# Designing a minibinder against a bacterial UBP-type domain

Our target, from a bacterial UBP-type domain-containing protein: MTATVDPHLMYVRNVLPRTPQGCEECLVGGSSWPHLRLCPRCGHVGCCDSSPMRHASRHAHAVGDPIVESYEPGENWRWCYVDQAFA

Our starting binder, 83 residues long: QKKRNIRKLMKAMKKVFEKYKDADESEDRKFKDEAGDLLQENLGIDAGSFDDFFKAMRKAYRKSPAAFERKLEQFAAFLEANQ

In silico complex, binder last:
């Protein structure tokens, strides 16, 4: 049943994380990440908004990908930046 | 059992949001600490995982009681489905 499904989930794909060990940008620049996010459209792994650099949300805004998912063990949620809601 | 525990947590979260309903941005850290403590203590959930949701909840609370309740119900339903 799709009546309650966020329409932005149409951008979700089965992708592998590009940098499984951590935030792509932080690994290069030496910053830290309390929690990781995965872009399910392209595989970008970025740090959360509680981190100094907030790479995941910055990536999402820069490329226009509305959906992010948790990249933390035991978490399987997605968030839609456009609708400000779990997806 | 989990549904009742989640509903009790949501009532406690509502009280925290009401406590800080008139807070300005200078009190956001205190709000996040209190809300995060409830998640950690009751469900073992790290509050940092839900940064975006807490921001959306405060925006909804400032908009209307109905918008706040819809967001709270979304969170409870999400927790029930994923816990």
């Amino acid at each position: 049943m799709t009546a309650t499904v966020d329409p932005h989930l149409m951008y979700v794909r089965n992708v592998l994380p590009r940098t499984p060990q951590g935030c792509e940008e932080c690994l290069v620049g030496g910053s830290s990440w309390p929690h990781l996010r995965l872009c399910p459209r392209c595989g970008h792994v970025g740090c959360c908004d509680s981190s100094p650099m907030r790479h995941a949300s910055r990536h999402a805004h820069a490329v226009g990908d509305p959906i992010v998912e948790s990249y933390e063990p035991g978490e399987n949620w997605r968030w839609c930046y456009v609708d400000q809601a779990f997806a | 059992q989990k549904k009742r525990n989640i509903r009790k947590l949501m009532k406690a979260m509502k009280k925290v949001f009401e406590k800080y309903k008139d807070a300005d941005e200078s009190e956001d850290r205190k709000f996040k600490d209190e809300a995060g403590d409830l998640l950690q203590e009751n469900l073992g959930i790290d509050a940092g995982s839900f940064d975006d949701f807490f921001k959306a909840m405060r925006k909804a609370y400032r908009k209307s009681p109905a918008a706040f309740e819809r967001k709270l119900e979304q969170f409870a339903a999400f927790l029930e489905a994923n816990q």

The site pairs aromatic strand residues, Trp77, Trp79 and Phe86, with a polar patch around His35, Arg37, Asp49 and Ser50. The binder covers the aromatics mainly with phenylalanines, and meets the polar patch with its third helix and the preceding loop. Every structure and binding outcome here is a computer prediction, not a measurement.

1. We begin with tyrosine in place of the binder's Asp51, arginine in place of Gln74 and tryptophan in place of Phe75. The combination is computed to be unfavorable. Asp51 normally hydrogen-bonds to target Ser50, and Phe75 rests on target Phe86. The mutant has no reliable docked position, so its contacts cannot be read.

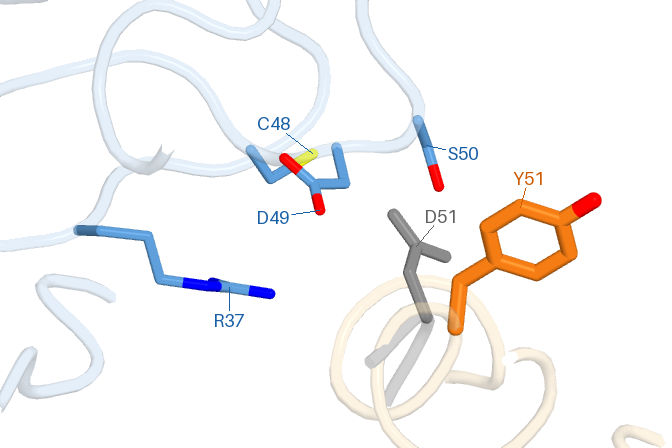
Tyrosine replaces Asp51 near target Asp49 and Ser50, with the old side chain gray, the new one orange and the target blue. Only one of the repeated predictions is pictured each time, with dashes for its possible hydrogen bonds; the text counts only contacts that most of the models share.

2. Next come alanine in place of Gly48, valine in place of Asp51 and valine in place of Gln74. The modelled interface deteriorates, and placement is again uncertain. Gly48 ordinarily makes a backbone hydrogen bond to target Arg37, and valine cannot reproduce Asp51's side-chain bonding; either change could matter.

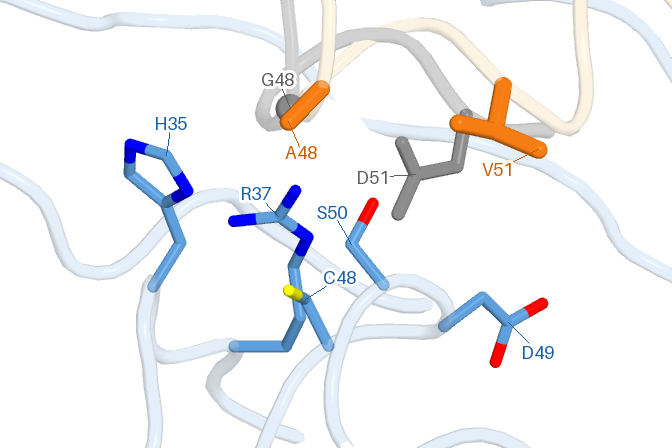
Valine replaces Asp51 and alanine replaces Gly48, near target Arg37, Asp49 and Ser50.

3. Glutamate in place of Arg29, on the second helix, leaves predicted binding about the same. Neither side chain keeps contact with the target, which probably explains why reversing the charge matters so little.

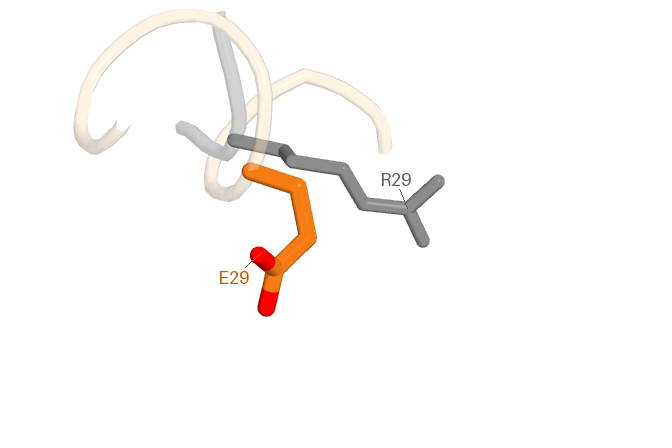
Glutamate replaces Arg29, with no target residue near enough to show.

4. Tyrosine in place of both Asp51 and Asp52, with serine in place of Lys71, is predicted to weaken binding. The aspartates sit against target Asp49, Ser50 and Trp79, while Lys71 reaches the backbone of target Gln84. The rings may crowd the site, but the model cannot settle this mutant's position.

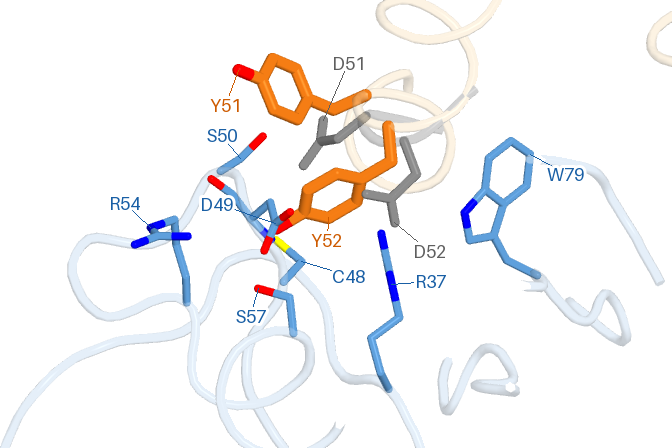
Tyrosines replace Asp51 and Asp52 near target Asp49, Ser50 and Trp79, overlaid on the earlier pose.

5. With histidine in place of Asp52, valine in place of Phe75 and leucine in place of Phe78, the modelled interface deteriorates. Those fourth-helix phenylalanines together cover target Trp77 and Phe86. Smaller side chains may cover them poorly, though the docking is uncertain and histidine could share the blame.

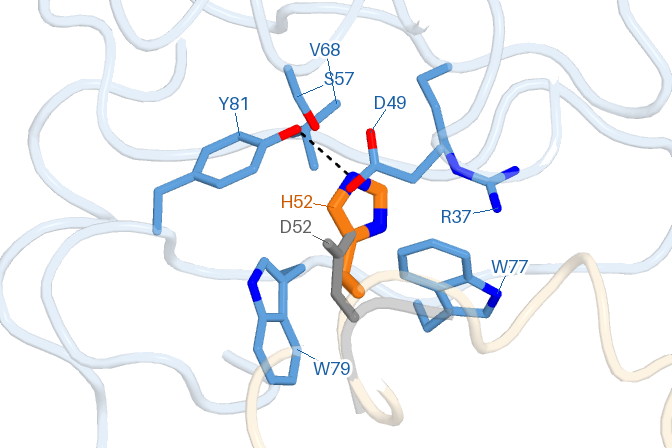
Histidine replaces Asp52 near target Arg37, Asp49 and Trp79.

6. Now take lysine in place of Phe50, leucine in place of Ala56 and threonine in place of Asn82. This is computed to be unfavorable. The original residues touch target Trp77 and Phe86, Trp79, and Asn76, respectively. Lysine seems a poor partner for that greasy aromatic surface, but no dependable complex emerges to check.

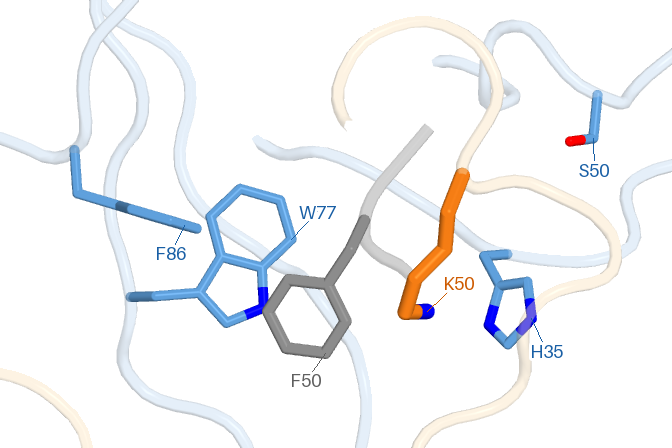
Lysine replaces binder Phe50 near target Trp77 and Phe86, overlaid on the earlier pose.

7. Leucine in place of Asp46, histidine in place of Lys71 and tyrosine in place of Phe75 are together predicted to weaken binding. The substitutions disturb the partners of target His35, Gln84 and Phe86 at once. With the binder's position unresolved, we cannot separate their effects.

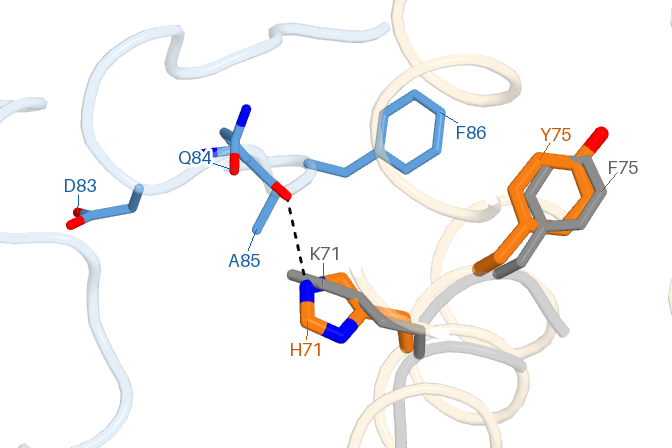
Histidine replaces Lys71 and tyrosine replaces Phe75, near target Gln84 and Phe86.

8. Leucine in place of Asn82 makes little difference to the modelled interface. A hydrogen bond to target Asn76 gives way to a glancing touch, so that bond at the binder's tail looks dispensable.

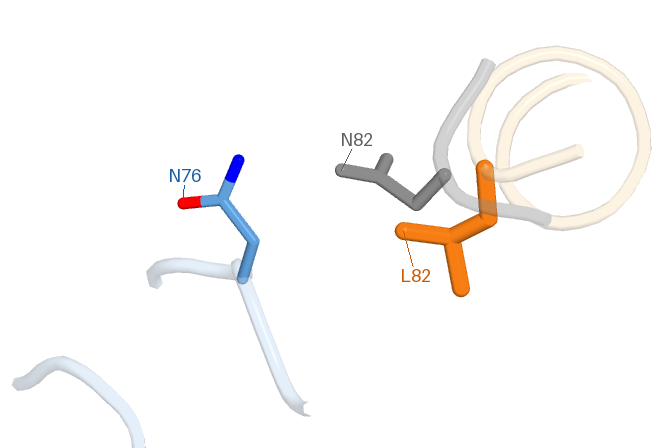
Leucine replaces Asn82 beside target Asn76.

9. Tryptophan in place of Asp51 is computed to be unfavorable. This time the substitution stands alone, and it suffices to leave the docking uncertain. The spot beside target Asp49 and Ser50 seems to suit a compact hydrogen-bond acceptor better than a bulky ring.

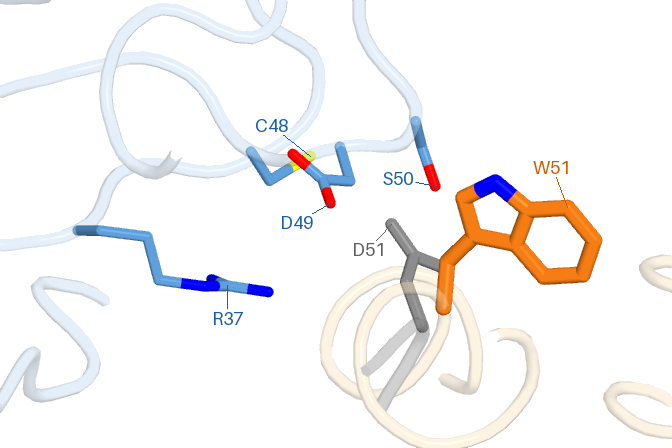
Tryptophan replaces Asp51 near target Cys48, Asp49 and Ser50.

10. With glutamate in place of Gln74, predicted binding is essentially unchanged. Both merely graze target Ala85. The starting sequence remains the best design so far.

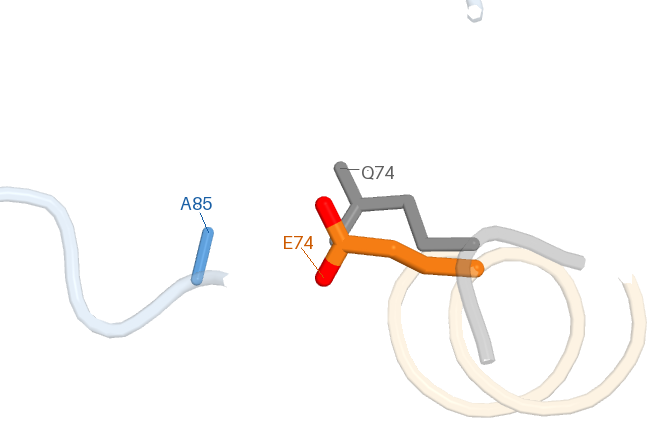
Glutamate replaces Gln74 beside target Ala85.

11. Now we put valine in place of Lys32, and the modelled interface improves greatly. The lysine has no lasting contact, whereas valine packs against target Ser50. On the same helix, Asp28 also meets Ser50, and Glu25 forms a salt bridge with target Arg54. Target His35 trades the binder's Asp46 for its Ser49. The short, uncharged side chain plausibly lets the second helix settle against the target. This becomes the best design so far.

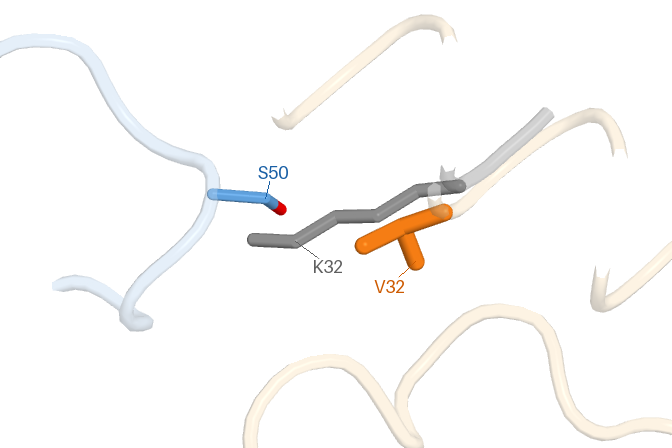
Valine replaces Lys32 beside target Ser50, with the old binder overlaid on the new pose.

12. Onto that design go tyrosine in place of Phe50, glutamate in place of Asp52 and glutamine in place of Phe53. The set is predicted to strengthen binding. Tyr50 keeps target Trp77 but leaves Phe86, while Gln53 spans Trp77, Trp79 and Phe86. The longer Glu52 retains a salt bridge to target Arg37 that Asp52 has by now, and adds a hydrogen bond to the backbone of target Asp49. Binder Ser49 gains bonds to Arg37 and Glu75, although Lys55 loses its salt bridge with Asp49. We cannot credit any one substitution, and all three carry forward into the best design so far.

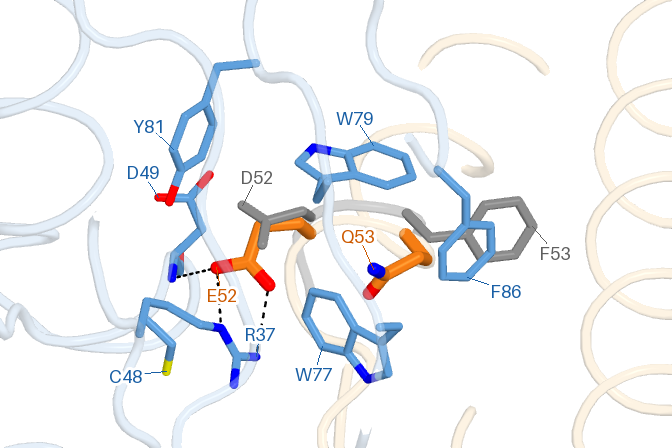
Glutamate replaces Asp52 and glutamine replaces Phe53, near target Arg37, Asp49, Trp77, Trp79 and Phe86.

13. Methionine in place of Ile45, proline in place of Asp46 and arginine in place of Lys59 are computed to be roughly neutral. Position 45 stays clear of the target, proline removes an acid near target Glu75, and arginine hydrogen-bonds to target Gln84. These look like gains, yet the substitutions bring no net benefit and are not kept.

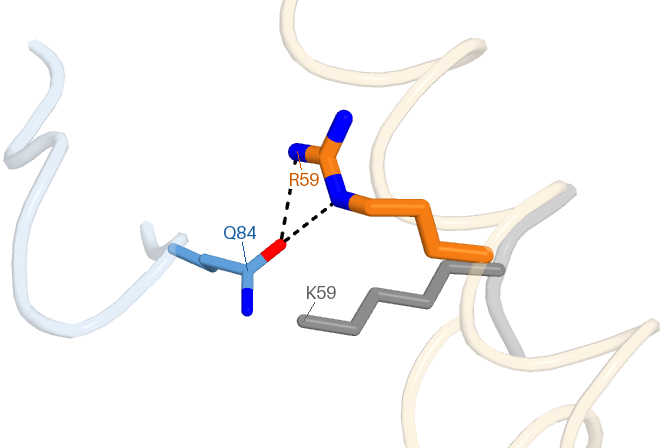
Arginine replaces Lys59 beside target Gln84.

14. With glycine in place of Glu25, leucine in place of Arg29 and serine in place of Asp51, the modelled interface deteriorates sharply. Glycine gives up the salt bridge to target Arg54. Arg29, by now packed against target Pro34 and hydrogen-bonded to Ser50, becomes a leucine that only touches Ser50. Serine stays near Ser50 but lacks Asp51's present links to target His35 and Arg37. The polar losses probably add up, though their shares are unknown.

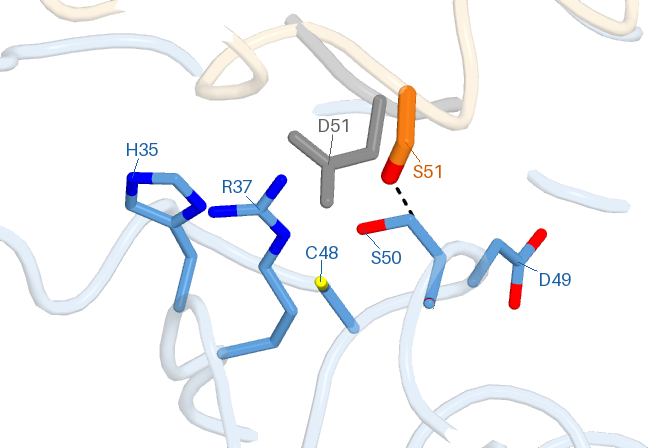
Serine replaces Asp51 among target His35, Arg37, Asp49 and Ser50.

15. Tyrosine in place of the binder's Ser49 is predicted to weaken binding greatly. Serine bonds to target Arg37 and Glu75 through both side chain and backbone. Tyrosine keeps only the backbone bond to Arg37 and the packing on His35, presumably because its hydroxyl sits too far out.

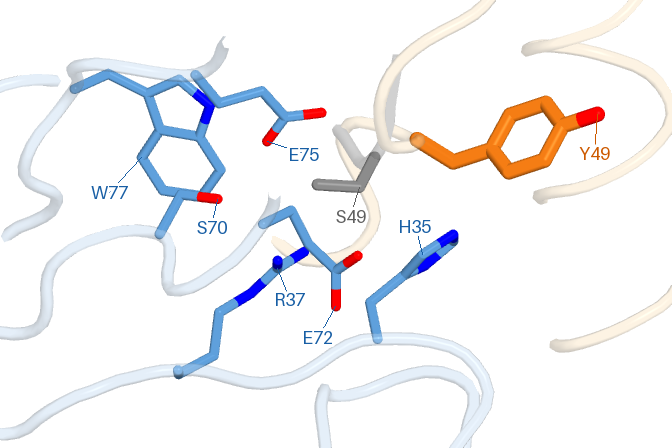
Tyrosine replaces binder Ser49 near target His35, Arg37 and Glu75.

16. Aspartate in place of Gln53, with arginine in place of both Lys55 and Ala56, is computed to be highly unfavorable. Gln53 and Ala56 normally lie against target Trp79, and Lys55 against Asp49. Charge and bulk on the aromatic surface may be responsible, but the mutant cannot be placed reliably.

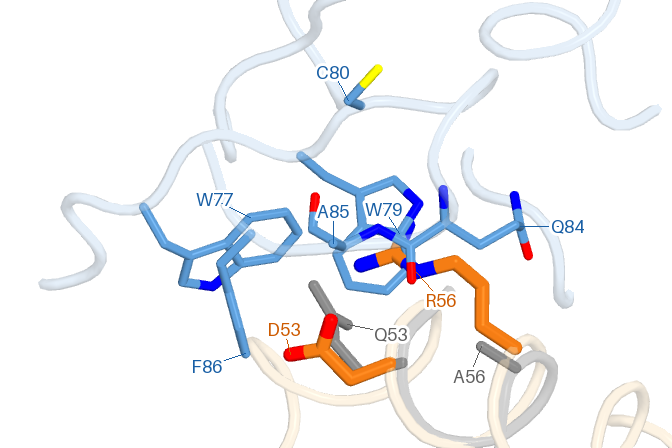
Aspartate replaces Gln53 and arginine replaces Ala56 near target Trp77, Trp79 and Phe86, overlaid on the earlier pose.

17. Put glutamine in place of Glu52, and the modelled interface deteriorates severely. The shape barely changes, but the salt bridge to target Arg37 becomes an ordinary hydrogen bond, and this residue's bond to the Asp49 backbone disappears. The second helix also loses its contacts with target Arg54 and Pro34. The negative charge seems valuable here, even beside the acidic Asp49.

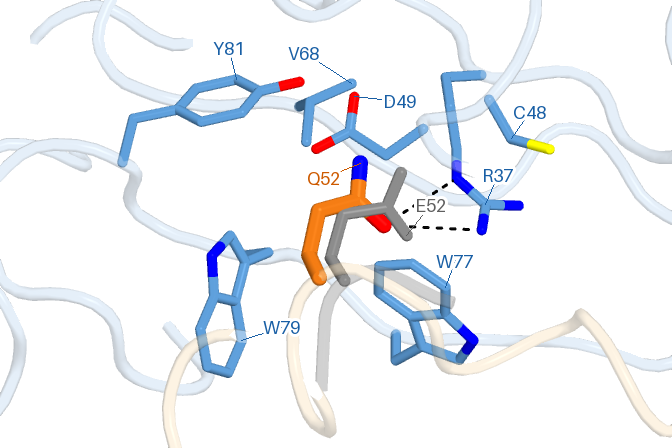
Glutamine replaces Glu52 near target Arg37, Asp49 and Trp79.

18. Asparagine in place of Lys55 is predicted to weaken binding substantially. Lysine packs along target Asp49 and hydrogen-bonds to its backbone, while the shorter asparagine only brushes Asp49 and Ser50. Lysine's reach apparently outweighs any repulsion from target Arg54.

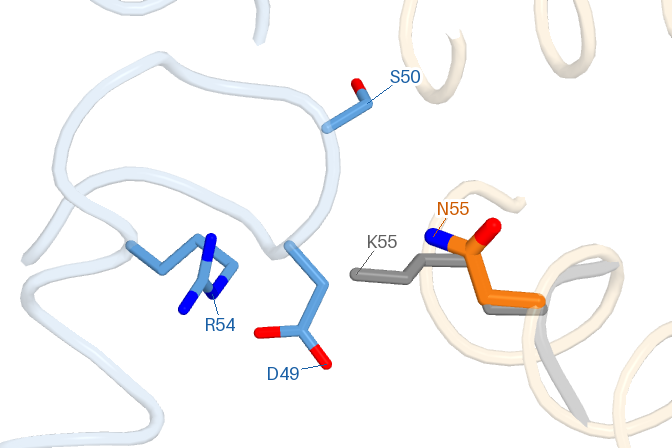
Asparagine replaces Lys55 near target Asp49, Ser50 and Arg54.

The best design overall is mutant 12, carrying Val32, Tyr50, Glu52 and Gln53. Its interface is confidently modelled, and its predicted binding is far stronger than the starting design's.

Its sequence: QKKRNIRKLMKAMKKVFEKYKDADESEDRKFVDEAGDLLQENLGIDAGSYDEQFKAMRKAYRKSPAAFERKLEQFAAFLEANQ

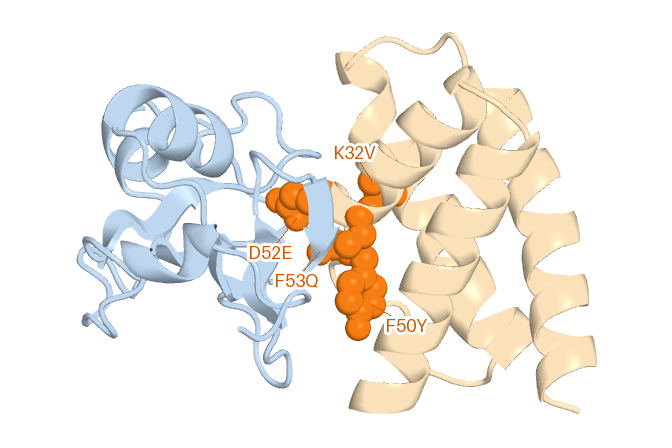
The final complex shows the target in pale blue, the binder in pale orange and the side chains changed from the start as orange spheres.

So what does this target want? In its polar patch, the predictions favor a small hydroxyl at binder position 49, acids at 51 and 52 facing target Arg37, and a long lysine at 55 along target Asp49. They favor valine over lysine at 32, with the second helix against target Ser50 and Glu25 reaching Arg54.

Over target Trp77, Trp79 and Phe86, the favored design keeps uncharged side chains: aromatics at binder positions 50, 75 and 78, glutamine at 53 and alanine at 56. Those preferences are less certain, since they come from grouped substitutions. The clearest things to avoid, by these predictions, are bulky rings at 49 or 51, neutralizing Glu52 and shortening Lys55.